Researcher: The target is a DUF493 domain-containing protein from Desulfovibrionaceae: MLTDQALESLRKKLEECHEWPCRYMFKFIVPQEQSHQLCAVLDMMPACERASSSGKYVSITIEEKMSSPDEVVMIYQKASTVPGVLAL

The starting nanobody, numbered sequentially along its chain, is: DVQLVESGGGLVQAGGSLRVSCAASGRTSSINAVGWFRQAPGKEREFVAAIRWSGDRGYYADSVKGRFTISRDSAKNTVYLQMNSLKPEDTAVYYCAAPDKRRYYSRRDPEDYAYWGQGTQVTVSS

Predicted starting complex, target first:
């Protein structure tokens, strides 16, 4: 999902392009059976969930106030522990 | 529009339990979640708990995890907050609120909630 290099690049972009705290939007694609685990790992309530036409995957959108680039990176790291999750 | 009405508040001893309810009516298809907030005298309104309208998982503030349980009864369009092991610091007016489903929102931010009840007083005596 995300390498250490990709996370560091993201951190730098977040520092350069945002003021903190800010409202940040996460989008994930996850197998339907793993959506509960994703929400539990992140301890975040989705603003929007949309099933794929087959019902096999769920698009999950979360919008939260984030205090720093480090907090955003930590959320991606936590999400990466969930099997089959893709971050957009 | 959506109307939210809280009930079930009252006076209870520390260590006791109380269940508050939030009944939704009107255009309930416009909401996708219900949250509970509370405001103690002289303090800002703070997030307590939330649940998706179509989901079973509750989300809680750290100060109430393990003591409070949010649930819903879809047949009655009602959300409940079961409050156990109550402490004097839980004393507050409890408000239920709901975001508009057409917008993204943060569950912890009262500015993101479009619909609000009038509140119900919960008082915990020591």
């Amino acid at each position: 999902m995300l390498t250490d290099q990709a996370l560091e690049s993201l951190r730098k972009k977040l520092e350069e392009c945002h003021e903190w705290p800010c409202r940040y939007m996460f989008k994930f694609i996850v197998p339907q059976e793993q959506s509960h685990q994703l929400c539990a790992v992140l301890d975040m309530m989705p603003a929007c969930e949309r099933a794929s036409s087959s019902g096999k995957y769920v698009s999950i959108t979360i919008e939260e106030k984030m205090s720093s680039p480090d907090e955003v990176v930590m959320i991606y790291q936590k999400a990466s522990t969930v099997p089959g999750v893709l971050a957009l | 529009d959506v109307q939210l009405v809280e009930s079930g508040g009252g006076l209870v001893q520390a260590g006791g339990s109380l269940r508050v309810s939030c009944a939704a009516s009107g255009r309930t298809s416009s909401i996708n979640a219900v949250g509970w907030f509370r405001q103690a005298p002289g303090k800002e309104r703070e997030f307590v708990a939330a649940i998706r309208w179509s989901g079973d998982r509750g989300y809680y503030a750290d100060s109430v995890k393990g003591r409070f349980t949010i649930s819903r009864d879809s047949a009655k369009n009602t959300v409940y907050l079961q409050m156990n092991s109550l402490k004097p610091e839980d004393t507050a007016v409890y408000y239920c609120a709901a975001p508009d489903k057409r917008r993204y929102y943060s569950r912890r931010d009262p500015e993101d909630y479009a619909y609000w009840g009038q509140g119900t007083q919960v008082t915990v005596s020591s």

Modeller: Every structure and binding outcome here is a prediction, with no measurement behind it.

Researcher: Nanobody Y59 in CDR2 rests against target D43, M44 and M45, while S106 in CDR3 hydrogen-bonds to target E64. Could Y59V with S106N weaken the interaction?

Modeller: Yes, predicted binding weakens sharply, and no reliable pose emerges. Valine may be too short to cover the methionines, though either edit could be responsible.

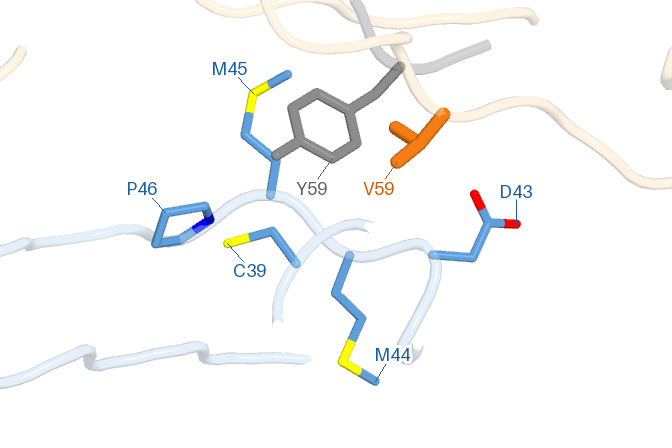
Y59V near target D43, M44 and M45, with the old side chain gray, the new one orange and target residues blue. Here and below, any dashes link polar atoms that lie close in one sampled model; the text follows the consensus of the predictions, so the two can differ.

Researcher: The starting design remains the incumbent, then. What's the effect of S106Q with I51W, where CDR2's I51 only grazes target M45?

Modeller: Strongly negative in the prediction, with no dependable pose. Both side chains grow, so crowding is plausible.

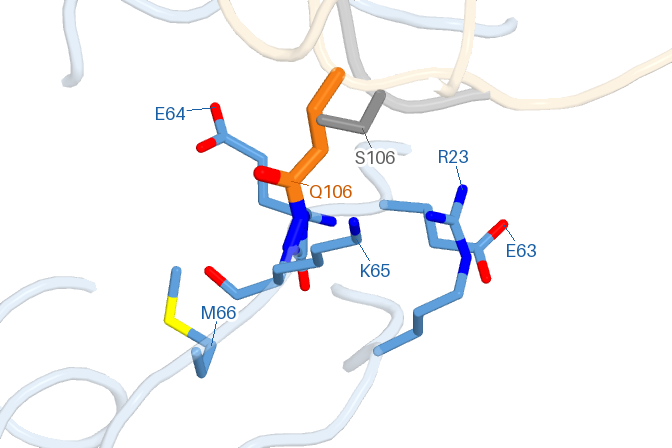
S106Q near target E63, E64 and K65.

Researcher: N32 in CDR1 brushes target A47, and R57 in CDR2 lies against target A40. Does binding rise with N32I and R57N?

Modeller: No, it is predicted to fall, and the placement is uncertain. Asparagine may cover the helix around A40 less well.

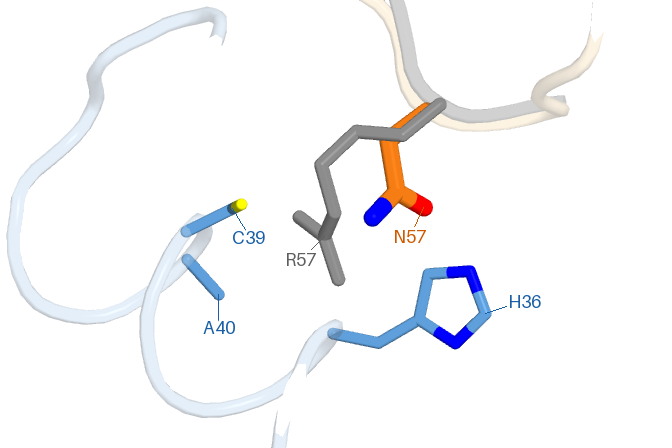
R57N near target H36, C39 and A40.

Researcher: R107 in CDR3 touches target M45, hydrogen-bonds to the D43 backbone and forms a salt bridge with E64. How does affinity change with R107L plus Y59K?

Modeller: Predicted affinity falls steeply, without a credible pose. Losing an aromatic ring and those polar links together could both matter.

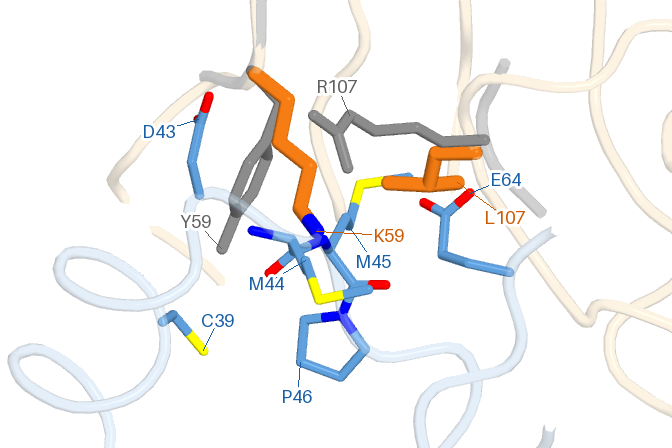
Y59K and R107L overlaid on the earlier pose, near target D43, M44, M45 and E64.

Researcher: D112 in CDR3 pairs with target R23. Is D112N with Y59F likely to hurt?

Modeller: Yes, it likely hurts, and the pose is unresolved. The mutant loses both a charge and a hydroxyl, and their effects can't be separated.

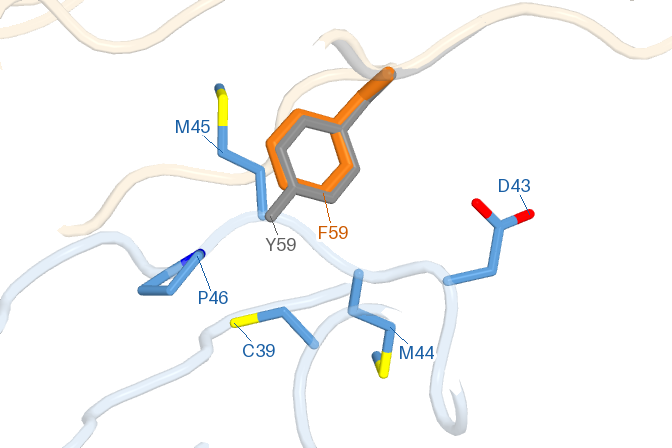
Y59F overlaid on the earlier pose, near target D43, M44 and M45.

Researcher: R52 in CDR2 touches target M45 and hydrogen-bonds to the P46 backbone. Y104 in CDR3 covers target A47, C48, T61 and E63. Could R52K with Y104Q weaken binding?

Modeller: Yes, the prediction is weaker, with no settled pose. Lysine keeps the charge but may miss arginine's hydrogen-bond geometry, and glutamine offers less nonpolar surface.

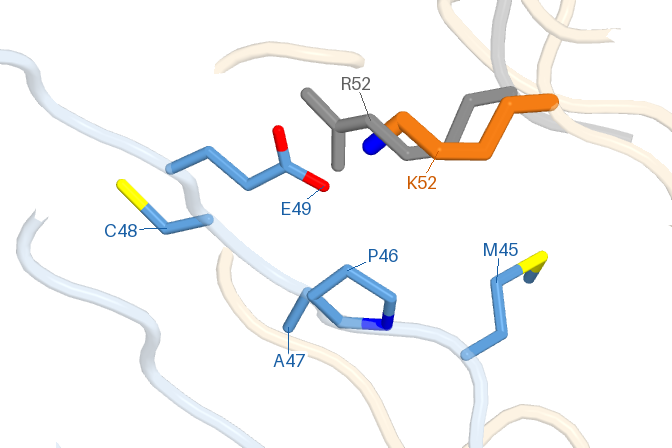
R52K near target M45, P46 and E49.

Researcher: What's the effect of R107D alone, at the arginine that pairs with target E64?

Modeller: Positive in the prediction, making this mutant the incumbent. D107 still touches target M45, but faces E64's like charge. Meanwhile nanobody R57 gains contact with target C39 and a salt bridge to D43. Those gains may outweigh the repulsion, and the original salt bridge seems dispensable.

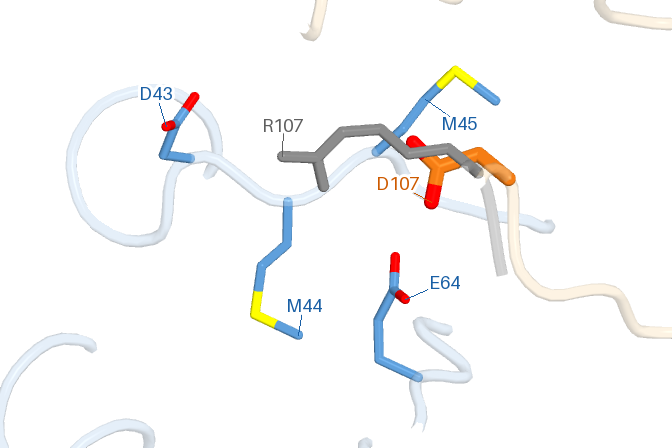
R107D near target D43, M45 and E64.

Researcher: R52 now also bonds to the target's A47 backbone and E49, while R108 in CDR3 skims target D43 and E64. Does binding rise with R52V and R108H?

Modeller: No, predicted binding drops heavily, with no trustworthy pose. Valine cannot supply arginine's polar links, a likely cost, though R108H may contribute.

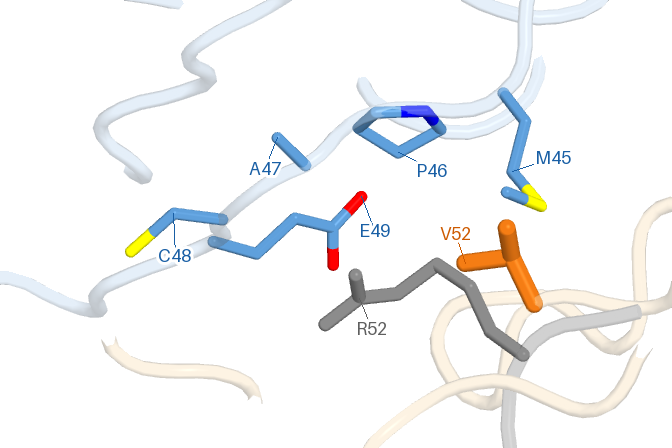
R52V near target P46, A47 and E49.

Researcher: How does affinity change with D107E, at the aspartate touching target M45?

Modeller: Predicted affinity holds steady, so D107 stays. Glutamate adds a hydrogen bond to the M45 backbone, but remains an acid beside target E64, which may limit any benefit.

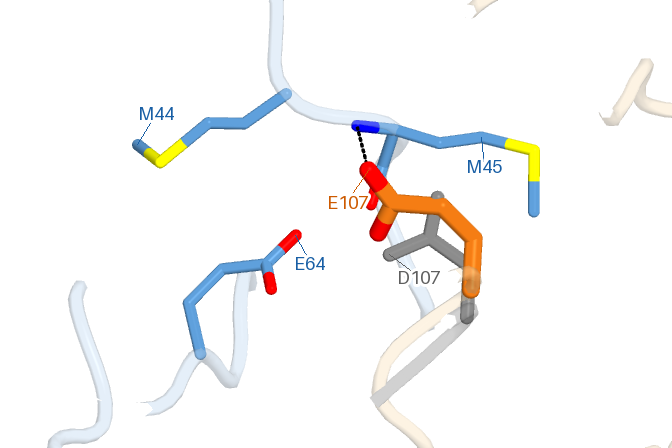
D107E near target M44, M45 and E64.

Researcher: Is D107Y, at that same aspartate, likely to hurt?

Modeller: No, it should help, and it becomes the incumbent. Tyrosine lies against target M44, M45 and E64 and hydrogen-bonds to the D43 backbone, while nanobody A33 gains contact with M45. A neutral ring probably suits the methionines while relieving the repulsion.

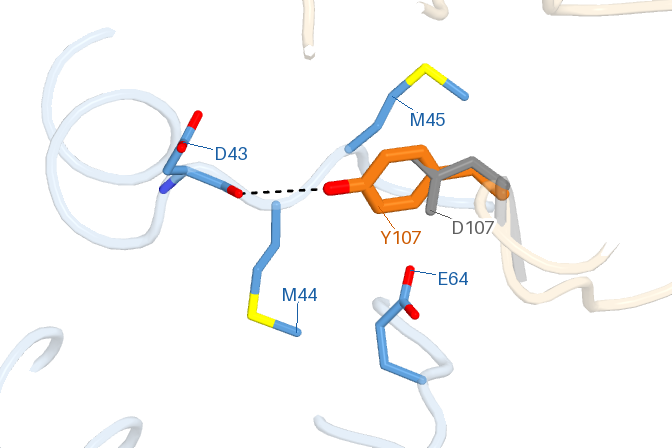
D107Y near target D43, M44, M45 and E64.

Researcher: Y104 currently touches target M25, C48 and T61. Could Y104T with Y107R weaken the interaction?

Modeller: Yes, it likely weakens it greatly. T104 keeps target M25 and hydrogen-bonds to E63, but loses C48 and T61. R107 regains the E64 salt bridge but loses M44. The new polar links apparently cannot repay the lost packing.

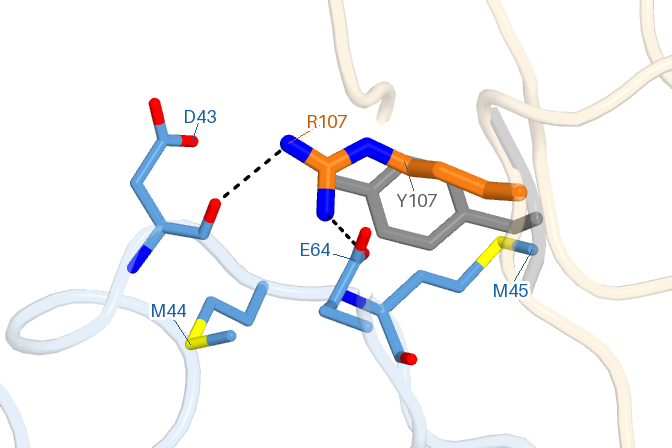
Y107R near target D43, M44, M45 and E64.

Researcher: R57 touches target C39 and A40 and pairs with D43. What's the effect of R57L with Y107F, at the tyrosine bonded to D43's backbone?

Modeller: Positive by prediction, and both edits are kept. L57 lies along target H36, C39 and A40, and F107 retains the ring's packing. Nanobody R108 takes over the D43 backbone bond and forms salt bridges with D43 and E64. Better helix coverage or that handover could explain the gain.

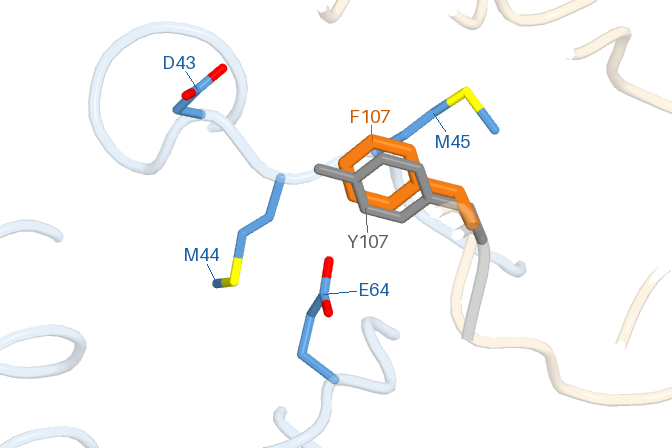
Y107F near target D43, M44, M45 and E64.

Researcher: Y105 in CDR3 touches target A47, and F107 covers target M44, M45 and E64. Does binding rise with Y105F and F107Y?

Modeller: No, it falls sharply in the prediction. F105 adds contact with target M45 and Y107 regains the D43 backbone bond, but nanobody R108 loses its links to D43 and E64. The returning hydroxyl may displace R108, although Y105F could also be costly.

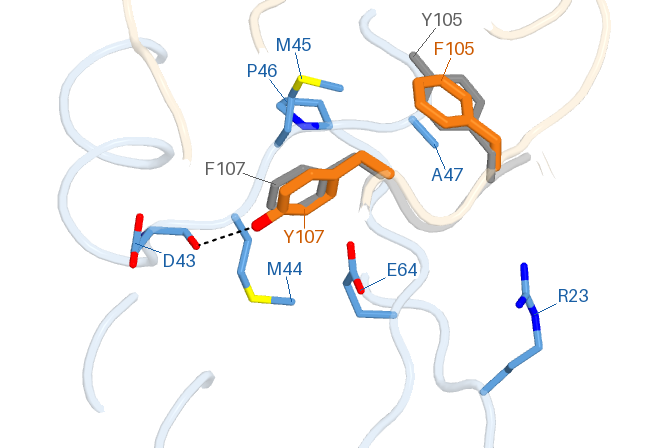
F107Y and Y105F near target D43, M45, A47 and E64.

Researcher: D109 in CDR3 forms a salt bridge with target R23. How does affinity change with D109E plus F107I?

Modeller: Predicted affinity plunges, leaving no convincing pose. Glutamate preserves the charge, so I suspect the lost ring, though this pair doesn't isolate it.

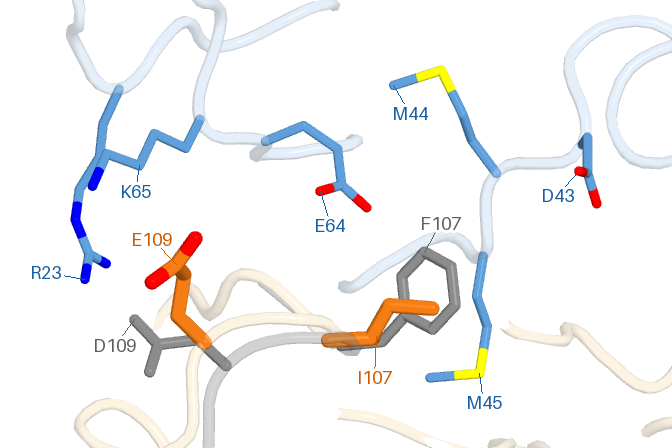
F107I and D109E near target R23, M44, M45 and E64.

Researcher: Is Y104I with D109L likely to hurt, given their respective contacts with target M25, C48 and T61, and with R23?

Modeller: No, it should help, and this mutant becomes the incumbent. I104 sits against target T61 and E63, while L109 hardly reaches R23. Nanobody S106 switches its hydrogen bond from target E64 to the E63 backbone, and D112 nears E63's like charge. CDR3 may settle better, but the contacts don't clearly explain the gain.

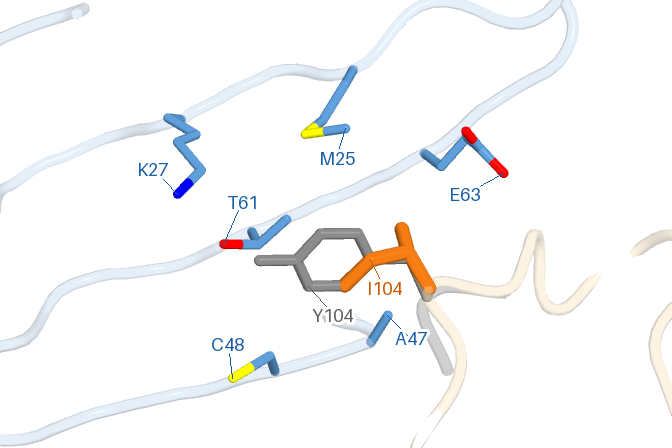
Y104I near target M25, C48, T61 and E63.

Researcher: Could F107L alone, at the ring over target M44, M45 and E64, weaken binding?

Modeller: Yes, predicted binding weakens severely, and no reliable pose remains. Hydrophobicity alone seems insufficient here; the broad, flat ring probably fits the methionines better.

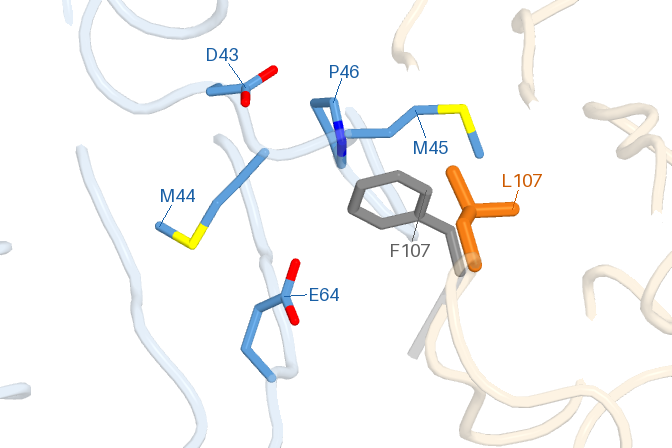
F107L overlaid on the earlier pose, near target M44, M45 and E64.

Researcher: S106 bonds to the target's E63 backbone, and E111 in CDR3 grazes target R23. What's the effect of S106N with E111W?

Modeller: Strongly negative in the prediction, with the placement uncertain. Every mutant enlarging S106 fares badly, suggesting limited room, but each carries a second edit.

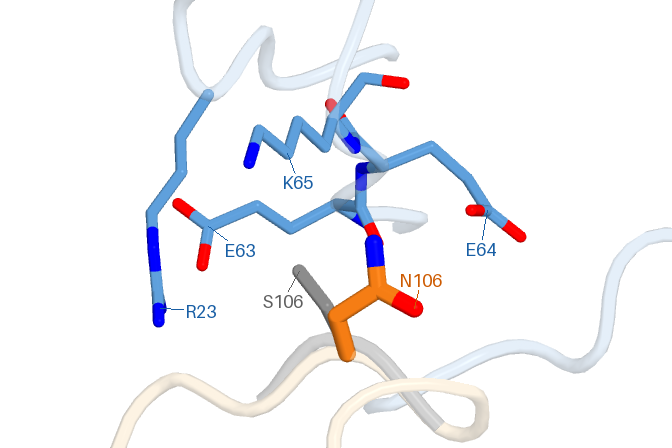
S106N overlaid on the earlier pose, near target E63, E64 and K65.

Researcher: Does binding rise with I51T, at the isoleucine that brushes target M45?

Modeller: No, predicted binding stays flat, so I51 remains. Threonine makes the same marginal contact, suggesting this side chain contributes little directly.

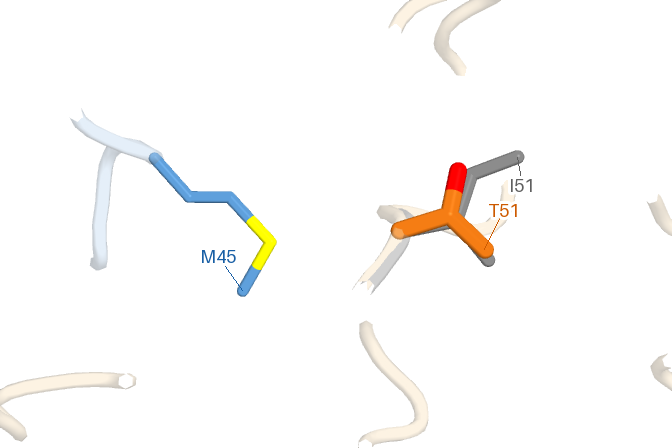
I51T near target M45.

Researcher: Which design is best overall?

Modeller: The one carrying R57L, Y104I, R107F and D109L. It has a confidently modelled interface and far better predicted binding than the start: DVQLVESGGGLVQAGGSLRVSCAASGRTSSINAVGWFRQAPGKEREFVAAIRWSGDLGYYADSVKGRFTISRDSAKNTVYLQMNSLKPEDTAVYYCAAPDKRRIYSFRLPEDYAYWGQGTQVTVSS

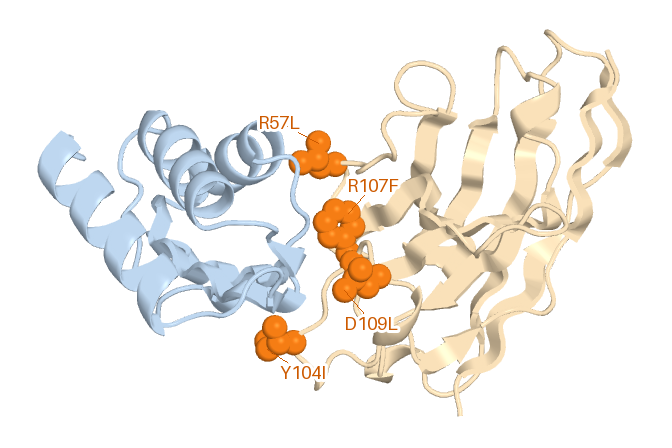
The final complex, with the target pale blue, the nanobody pale orange and side chains differing from the start as orange spheres.

Researcher: What does this target want from a binder?

Modeller: The predictions favor nonpolar cover for the target's M44–M45 loop, supplied by nanobody A33, A50, Y59, Y105 and F107. Position 107 has the clearest evidence: an aromatic ring does best, and phenylalanine may leave R108 free to engage target D43 and E64. They also favor leucine at 57 against the target helix and isoleucine at 104 against target T61 and E63, though each arrives with another edit.

Around that core, the favored design keeps nanobody R52 bonded to the target's P46 backbone, a small S106 bonded to the E63 backbone, framework K65 paired with target D43, and D112 paired with target R23. The salt bridge from nanobody 109 appears expendable.

The predictions argue against leucine or a charged residue at 107. Less certainly, since the evidence comes from paired edits, they discourage enlarging S106, replacing R52 or Y59, and putting a small polar residue at 104.